Engineer: Methionine is the signature residue of this site on flagellar calmodulin, recurring throughout the pocket our minibinder faces. The target sequence is MSREAISNNELTEEQIAEFKEAFSLFDKDGDGTITTSELGTVMRSLGQNPTEAELHDMINEVDADGNGTIDFTEFLTMMAKKMKDTDNEEEIKEAFKVFDKDGNGFISAQELRHVMCNLGEKLTDEEVDEMIREADIDGDNQINYTEFVKMMMQK

The starting binder is SGPRLRWYKIMLKELLRELRERGGSEEFIKEIYAEVEAQENPDPETYEYLWKLIKKALKELRQQ

Modelled complex:
């Protein structure tokens, strides 16, 4: 199975139809475009919640010429990328549950060491502490769901 | 960063252990390990890709 078949943000026909419907509501002239100022509103109608920084970055990627419009193909590309990032966040949250054996919403250093021992990983105590510190913003030697997802989604 | 990539590696290995426990294909599991071993330090995108493959296999097993 090729890497491209899964990582290329393939959208279903149902998703494309939903996106077309939402896009069409703001394509006032029927010319196949919306304004960059309308992008956030279209995305929110589809259940997305982009930040202003995310919107700014998305617009800059597709509107390099500064013409102020987005066609449907560009919109689909932007949505596919956004949906991939949302799917990744959900996958990371599900993976967190594997480490959180007690279901209490935290990964402790003790739980991490237990998992590593079961996997045959030979990490020093210092290396384990480094892993915990990478995600542990509070310094309480535990990692909650929010900290874990935030750390893993950094790029 | 080294600690962040170590988290990706450990998470992948634990997901593969779960897949094996649920009766996942040993051939598939070997293919995933081979992909990781092909690179000394796979980038996060590689881990995310493999992660999706494992989760898809787990989801298919749950639906049977």
């Amino acid at each position: 199975m090729s890497r491209e078949a899964i990582s290329n943000n393939e959208l279903t026909e149902e998703q494309i139809a939903e996106f077309k419907e939402a896009f069409s509501l703001f394509d006032k002239d029927g010319d196949g475009t919306i304004t960059t100022s309308e992008l956030g509103t279209v995305m929110r109608s589809l259940g997305q919640n982009p930040t202003e920084a995310e919107l700014h970055d998305m617009i800059n990627e597709v509107d390099a010429d500064g013409n102020g419009t987005i066609d449907f193909t560009e919109f689909l590309t932007m949505m596919a990328k956004k949906m991939k990032d949302t799917d990744n966040e959900e996958e990371i949250k599900e993976a967190f549950k594997v480490f959180d054996k007690d279901g209490n919403g935290f990964i402790s250093a003790q739980e991490l060491r237990h998992v590593m021992c079961n996997l045959g990983e030979k990490l020093t105590d210092e290396e384990v502490d480094e892993m915990i510190r990478e995600a542990d913003i509070d310094g309480d030697n535990q990692i909650n769901y929010t900290e874990f997802v935030k750390m893993m989604m950094q790029k | 960063s080294g600690p962040r990539l170590r988290w990706y590696k450990i998470m992948l290995k634990e997901l593969l252990r779960e897949l094996r426990e649920r009766g996942g294909s040993e051939e598939f599991i070997k293919e995933i390990y081979a992909e990781v071993e092909a690179q000394e330090n796979p980038d996060p995108e590689t881990y995310e890709y493999l992660w999706k493959l494992i989760k898809k296999a787990l989801k298919e097993l749950r639906q049977q």

How do they meet?

Analyst: Every structure and outcome here is computed, and none is measured in an assay. The binder's first helix sets Trp7 among target Ile107, Leu112, Met131, Ile143, Phe148, Met151 and Met152, with binder Ile10 and Met11 against target Phe99. On the binder's third helix, Trp51 rests on target Glu91, Ile92 and Met152. Each step alters the parent sequence, the best binder so far.

Engineer: Binder Leu58 has no steady target contact. Is Leu58→Asn a gain-of-affinity substitution?

Analyst: No, predicted affinity is unchanged. Asn58 finds no partner either, which probably explains it, although binder Lys55 gains a salt bridge to target Glu91.

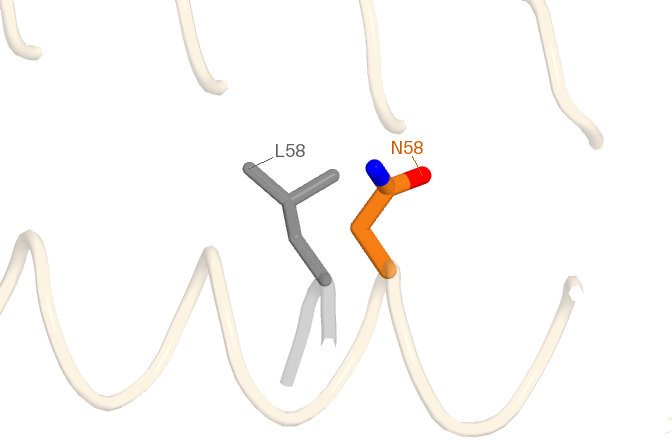
Leu58→Asn, with the old side chain gray and the new one orange; target residues, blue in these close-ups, are too distant to appear here. Here and below, any dashes link polar atoms that lie close in one sampled model; a bond that most other predictions lack is treated as absent in the text.

Engineer: Next come Arg4→Leu, Lys13→Arg and Leu53→Val. Arg4 hydrogen-bonds to the target backbone at Met152 and Gln154, Lys13 pairs with target Glu121, and Leu53 grazes target Met1. Is this variant a stronger binder?

Analyst: No, it is predicted to bind about as well. Leu4 lies against target Glu134 and Met151, Arg13 keeps the salt bridge and bonds to target Leu119's backbone, and Val53 has no steady contact. Gains may offset the lost hydrogen bonds.

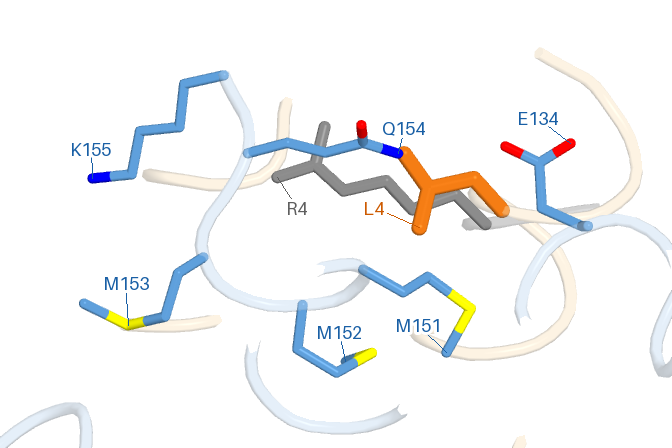
Arg4→Leu beside target Glu134, Met151, Met152 and Gln154.

Engineer: Would you keep or drop Ser1→Tyr, Arg6→Tyr and Lys13→His? Ser1 hydrogen-bonds to target Glu134, Arg6 lies along target Leu123 and Met131, and Lys13 bridges to target Glu121.

Analyst: Drop them; predicted binding suffers. No reliable pose emerges. Losing two positive charges beside an acidic surface is one possible cause.

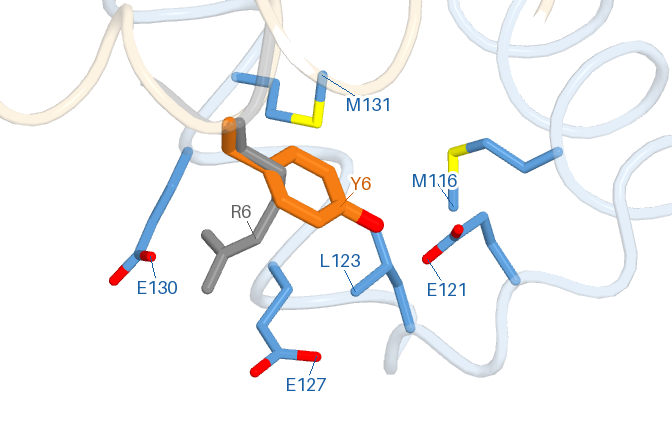
Arg6→Tyr near target Leu123, Glu127, Glu130 and Met131.

Engineer: Pro3 rests on target Glu130 and Glu134. Could Pro3→Ile boost binding?

Analyst: No, predicted binding likely stays level. The variant's placement is uncertain, though, so its contacts cannot tell us why.

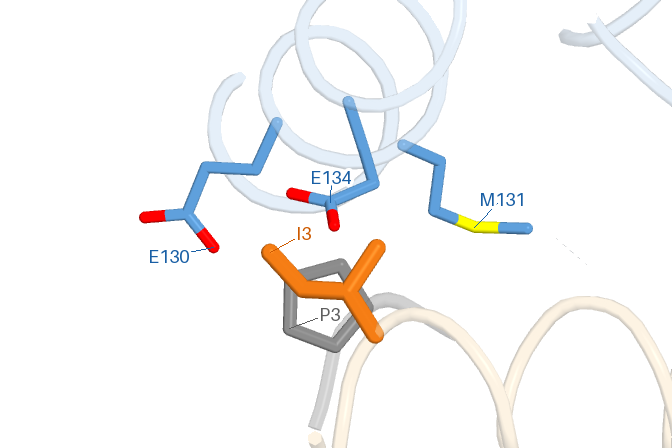
Pro3→Ile beside target Glu130, Met131 and Glu134.

Engineer: Do Arg6→Leu, Arg17→Asn and Thr46→Ser gain affinity? Arg6 touches target Leu123 and Met131, Arg17 touches target Leu119 near the like-charged Lys101, and Thr46 brushes target Arg3.

Analyst: No, computed affinity holds steady. Leu6 covers the same two residues, suggesting that a hydrocarbon chain can do that job. Asn17 sheds both repulsion and packing, which may cancel, and Ser46 remains marginal.

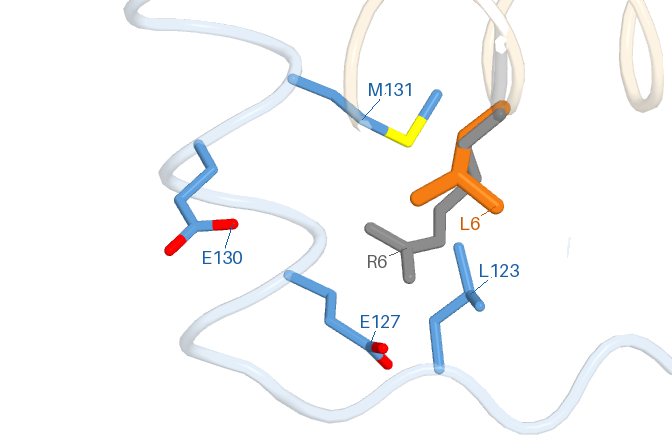
Arg6→Leu near target Leu123 and Met131.

Engineer: Is a variant with Arg6→Lys, Lys9→Ile and Leu53→Ala stronger? Arg6 has those same partners, Lys9 has no steady one, and Leu53 skims target Met1.

Analyst: No, it binds about as well in the prediction. Lys6 keeps target Met131 and pairs with target Glu127, Ile9 stays free, and Ala53 skims target Ile6. A conservative swap and two peripheral ones plausibly change little.

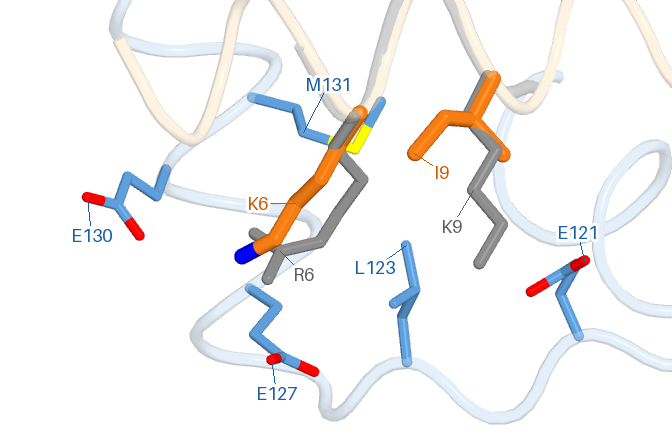
Arg6→Lys and Lys9→Ile, with target Glu121, Leu123, Glu127 and Met131.

Engineer: Lys52 lightly touches target Lys84 and Asn88. Keep or drop Lys52→Glu?

Analyst: Keep it; predicted binding improves, and this becomes the parent sequence. Glu52 has no steady contact, but binder Trp51 gains a hydrogen bond to target Asn88 and binder Leu15 reaches target Val98, while Trp7 loses some packing. Removing a positive charge near target Lys84 may help the helix settle.

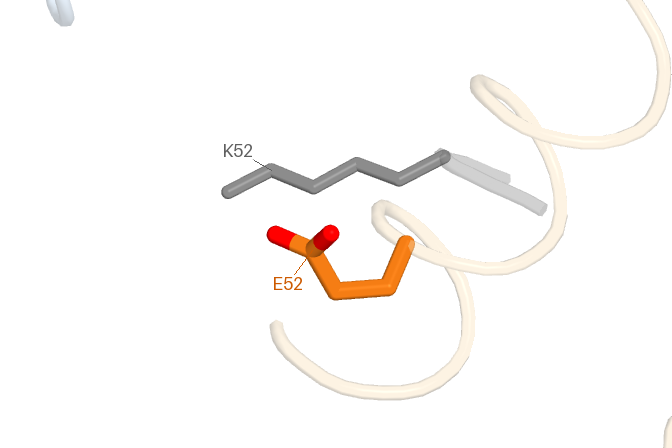
Lys52→Glu, with no target residue near enough to draw.

Engineer: Could Pro3→Met, Glu37→Arg and Lys55→Asn boost binding? Pro3 meets target Glu130, Met131 and Glu134, Glu37 sits near the like-charged target Glu121, and Lys55 leans on target Glu91.

Analyst: No, they likely reduce it, according to the prediction. Reversing the charge at position 37 looks helpful on paper, but there is no dependable pose to show what goes wrong.

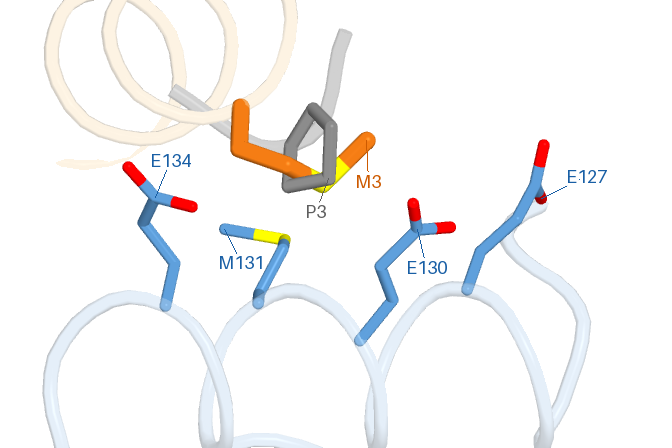
Pro3→Met near target Glu130, Met131 and Glu134.

Engineer: Do Arg4→Tyr, Arg6→Gln and Tyr8→Glu gain affinity? Arg4 and Tyr8 both hydrogen-bond to the backbone near the target's C-terminus, and Arg6 now bridges to target Glu127 and Glu130.

Analyst: No, predicted affinity falls. The pose shifts, with Tyr4 against target Phe148 and its neighbors, Gln6 retaining only target Met131, and Glu8 hardly reaching target Met152. The lost bonds and added negative charge probably outweigh the new packing.

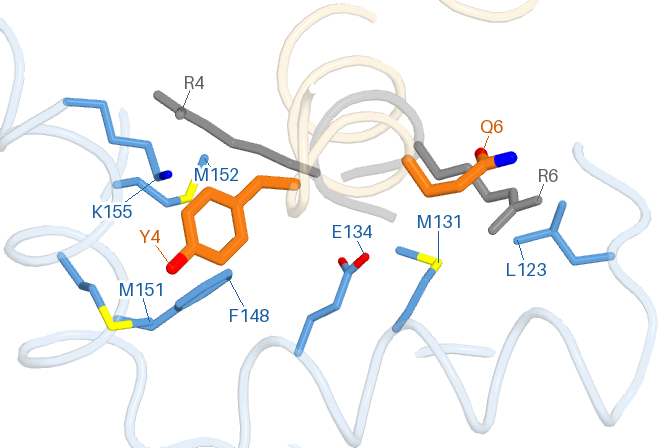
Arg4→Tyr and Arg6→Gln among target Met131, Glu134, Phe148 and Met151.

Engineer: Tyr8 lies on target Met152 and hydrogen-bonds to its backbone. Is the Tyr8→Phe variant stronger?

Analyst: No, modelled binding is about the same. Phe8 keeps the packing without the bond, so the hydroxyl seems dispensable.

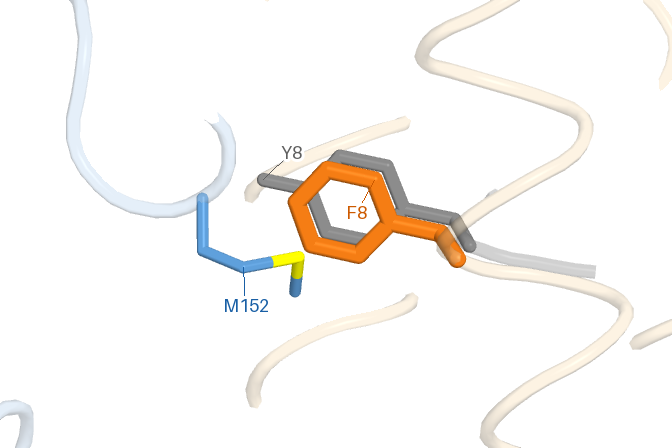
Tyr8→Phe beside target Met152.

Engineer: Keep or drop Trp7→Tyr, Lys13→Tyr and Arg17→Trp? Trp7 fills the pocket and bonds to target Met131's backbone, Lys13 pairs with target Glu121, and both Lys13 and Arg17 touch target Leu119.

Analyst: Drop them; predicted binding suffers badly, with no trustworthy pose. I suspect the smaller ring underfills the pocket and misses the indole's hydrogen bond, but the two other new aromatics could share the blame.

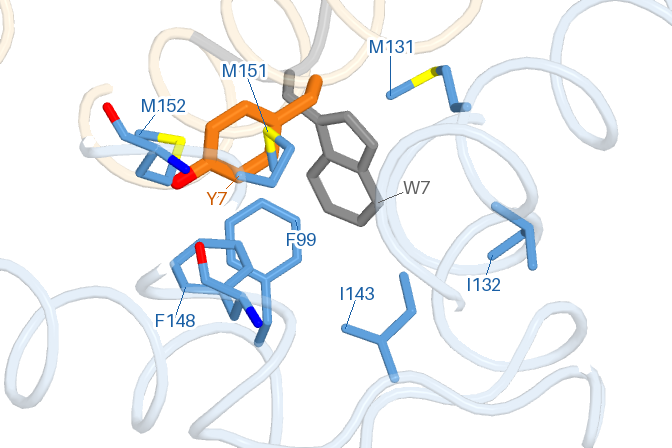
Trp7→Tyr among target Phe99, Met131, Ile143 and Phe148.

Engineer: Trp51 contacts target Asn88, Glu91 and Ile92, with a hydrogen bond to Asn88. Could Trp51→Met boost binding?

Analyst: No, it is expected to reduce binding, and the pose becomes uncertain. With the rest of this sequence unchanged, methionine may not make up for the ring's bulk and hydrogen bond.

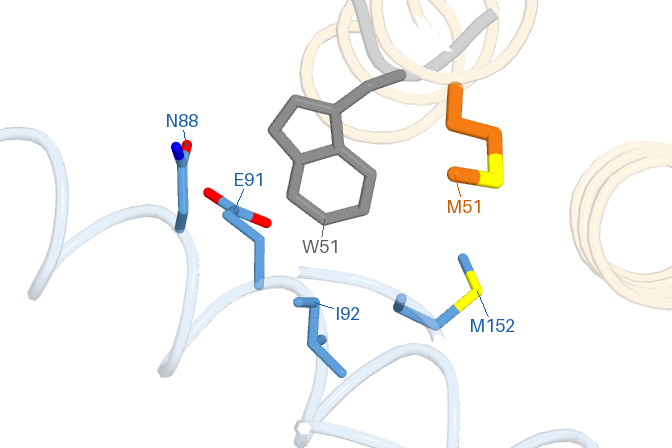
Trp51→Met near target Asn88, Glu91 and Ile92.

Engineer: Now Tyr8→Phe and Trp51→Met come with Ile10→Leu. Tyr8 and Trp51 sit as before, and Ile10 touches target Phe99, Met116, Leu119, Glu121 and Met131. Does the set gain affinity?

Analyst: Yes, predicted affinity improves greatly, giving a new parent sequence. Phe8 holds target Met152, Leu10 narrows to target Phe99, Met116 and Leu119, and Met51 lies on target Asn88, Glu91 and Ile92. Binder Trp7 regains target Ile107, and binder Glu14 and Glu18 reach target Phe99 and Val98, respectively. Leucine may seat the helix better, but it is never tried alone, so the credit goes to the combination. Its partners are neutral or harmful singly, which shows how much context matters.

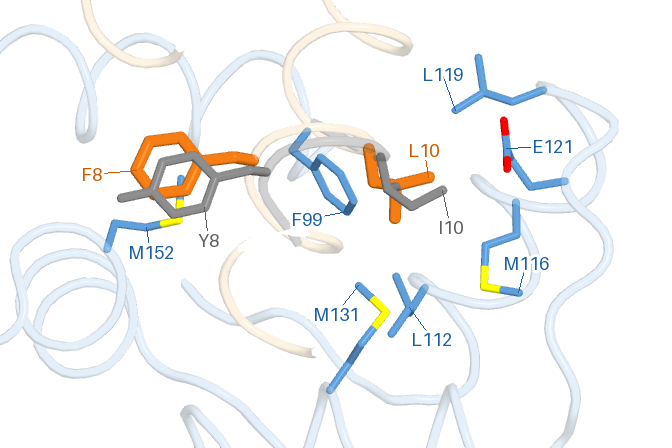
Ile10→Leu and Tyr8→Phe with target Phe99, Met116, Leu119 and Met152.

Engineer: Glu48 forms a salt bridge with target Lys84. Is the Glu48→His variant stronger?

Analyst: No, it is predicted to be far weaker. His48 hydrogen-bonds to target Asn88 and Glu91, but the pose shifts. Binder Glu14 loses its bridge to target Lys101, and binder Glu52 ends up near the like-charged target Glu91. The original charge pair probably helps position the whole binder.

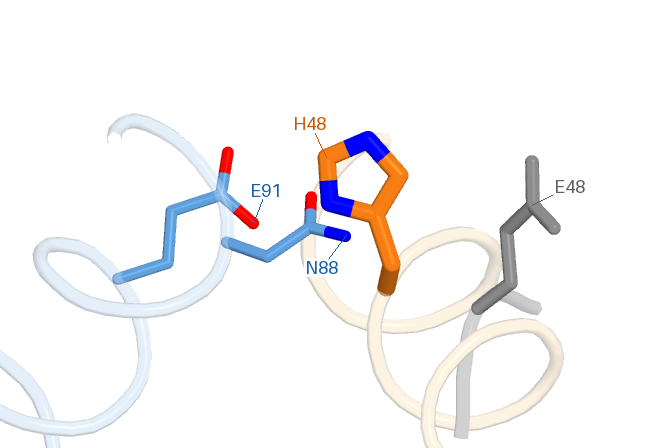
Glu48→His beside target Asn88 and Glu91.

Engineer: Glu52 now rests against target Ile6. Keep or drop Glu52→Asp?

Analyst: Drop it; computed binding suffers severely. Asp52 still touches target Ile6, so the contacts don't explain the loss. Aspartate is shorter and less suited to helices, which may matter; negative charge alone is evidently not enough.

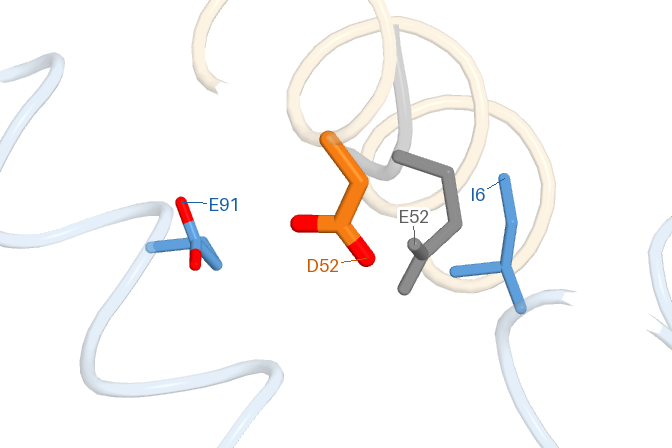
Glu52→Asp near target Ile6 and Glu91.

Engineer: Could Met51→Leu, Ile54→Lys and Arg62→Lys boost binding? Met51 covers target Asn88, Glu91 and Ile92, Ile54 grazes target Ala95 and Met152, and Arg62 bridges to target Glu91 and Glu94.

Analyst: No, predicted binding likely drops. Lys54 picks up target Glu91, but Leu51 loses it and Lys62 has no steady partner. Binder Met11 also leaves target Phe148. One new salt bridge may be too little compensation.

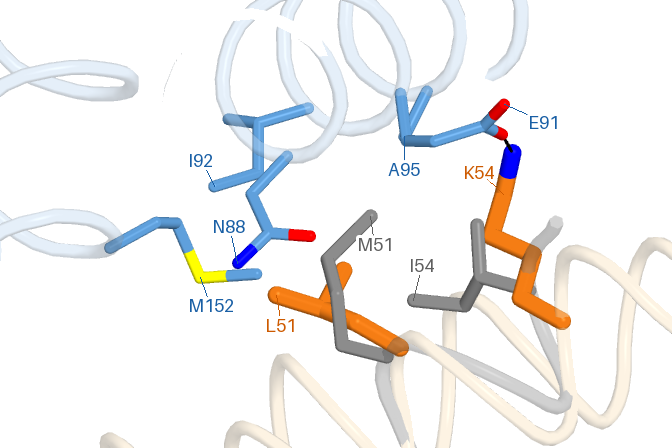
Met51→Leu and Ile54→Lys near target Asn88, Glu91, Ile92 and Ala95.

Engineer: Do Ser1→Trp, Glu18→Asn and Glu45→Arg gain affinity? Ser1 bonds to target Glu134, Glu18 lies on target Val98 and pairs with target Lys101, and Glu45 brushes target Arg3.

Analyst: No, modelled affinity declines. Trp1 finds no steady contact, Asn18 only skims target Val98, and Arg45 remains marginal. Losing the hydrogen bond and salt bridge is the likely cost.

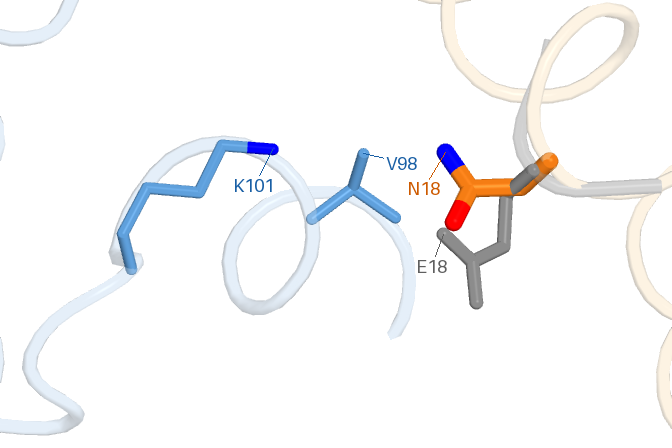
Glu18→Asn beside target Val98 and Lys101.

Engineer: Is a variant with Lys13→Trp, Glu45→Trp and Arg62→His stronger? Lys13 bridges to target Glu121, Arg62 to target Glu91 and Glu94, and Glu45 just reaches target Arg3.

Analyst: No, it is predicted to be weaker. Trp13 lies on target Leu119 and Glu121 without a charge, Trp45 has no steady contact, and His62 merely grazes target Glu94. Rings seem poor replacements for those salt bridges.

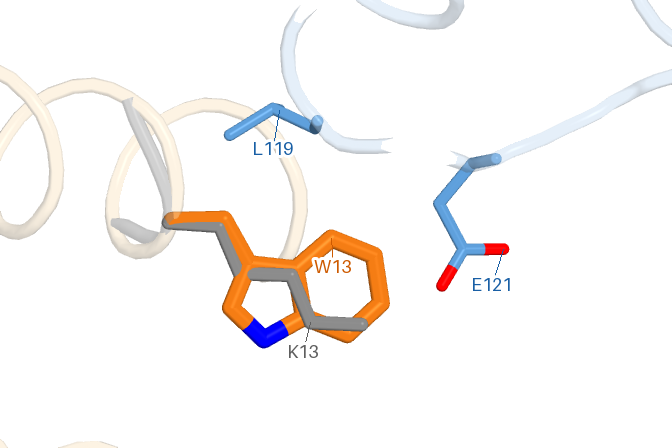
Lys13→Trp beside target Leu119 and Glu121.

Engineer: Tyr33, on the binder's second helix, hardly touches target Glu121. Keep or drop Tyr33→Leu?

Analyst: Either way; predicted binding doesn't shift, so the parent sequence stays. Leu33 has no steady contact, consistent with a peripheral position, though binder Arg62 loses its bridge to target Glu94.

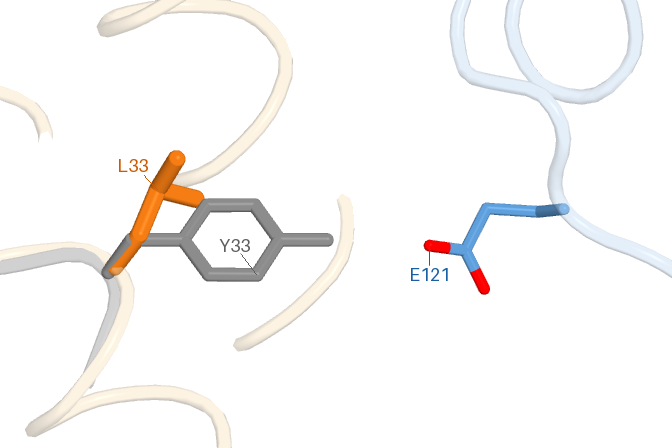
Tyr33→Leu near target Glu121.

Engineer: Which design comes out best?

Analyst: The one carrying Tyr8→Phe, Ile10→Leu, Trp51→Met and Lys52→Glu, predicted to bind far better than the start, in a confidently modelled complex. Its sequence is SGPRLRWFKLMLKELLRELRERGGSEEFIKEIYAEVEAQENPDPETYEYLMELIKKALKELRQQ

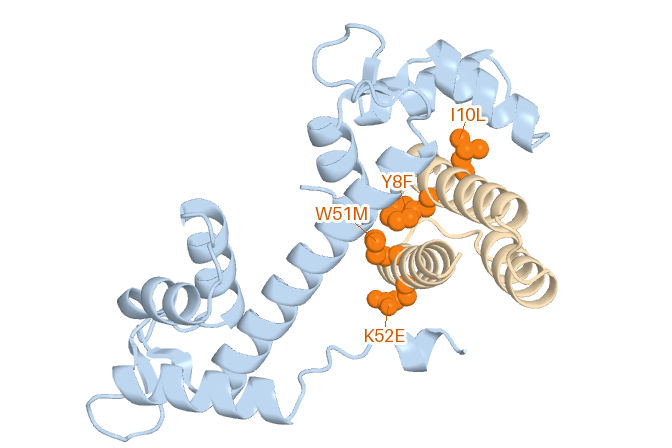
The final complex, with the target pale blue, the binder pale orange and the substituted side chains as orange spheres.

Engineer: What does this target want from a binder?

Analyst: The predictions favor a hydrophobic face on the binder's first helix: Trp7 in the pocket, Phe8 on target Met152, and Leu10 and Met11 against target Phe99. On the third helix, flexible Met51 suits target Ile92 and its neighbors, but is favored only alongside Phe8 and Leu10.

Around that core, they favor long side chains of complementary charge. Binder Arg6, Lys13 and Arg62 meet the target's glutamates, binder Glu14 and Glu18 meet target Lys101, and binder Glu48 meets target Lys84. Position 52 prefers glutamate to both lysine and aspartate.

The clearest things to avoid are histidine at 48 and aspartate at 52, each predicted to be very costly alone. Shrinking Trp7 or trading salt bridges for aromatic rings also looks unfavorable, though that evidence comes from combined substitutions.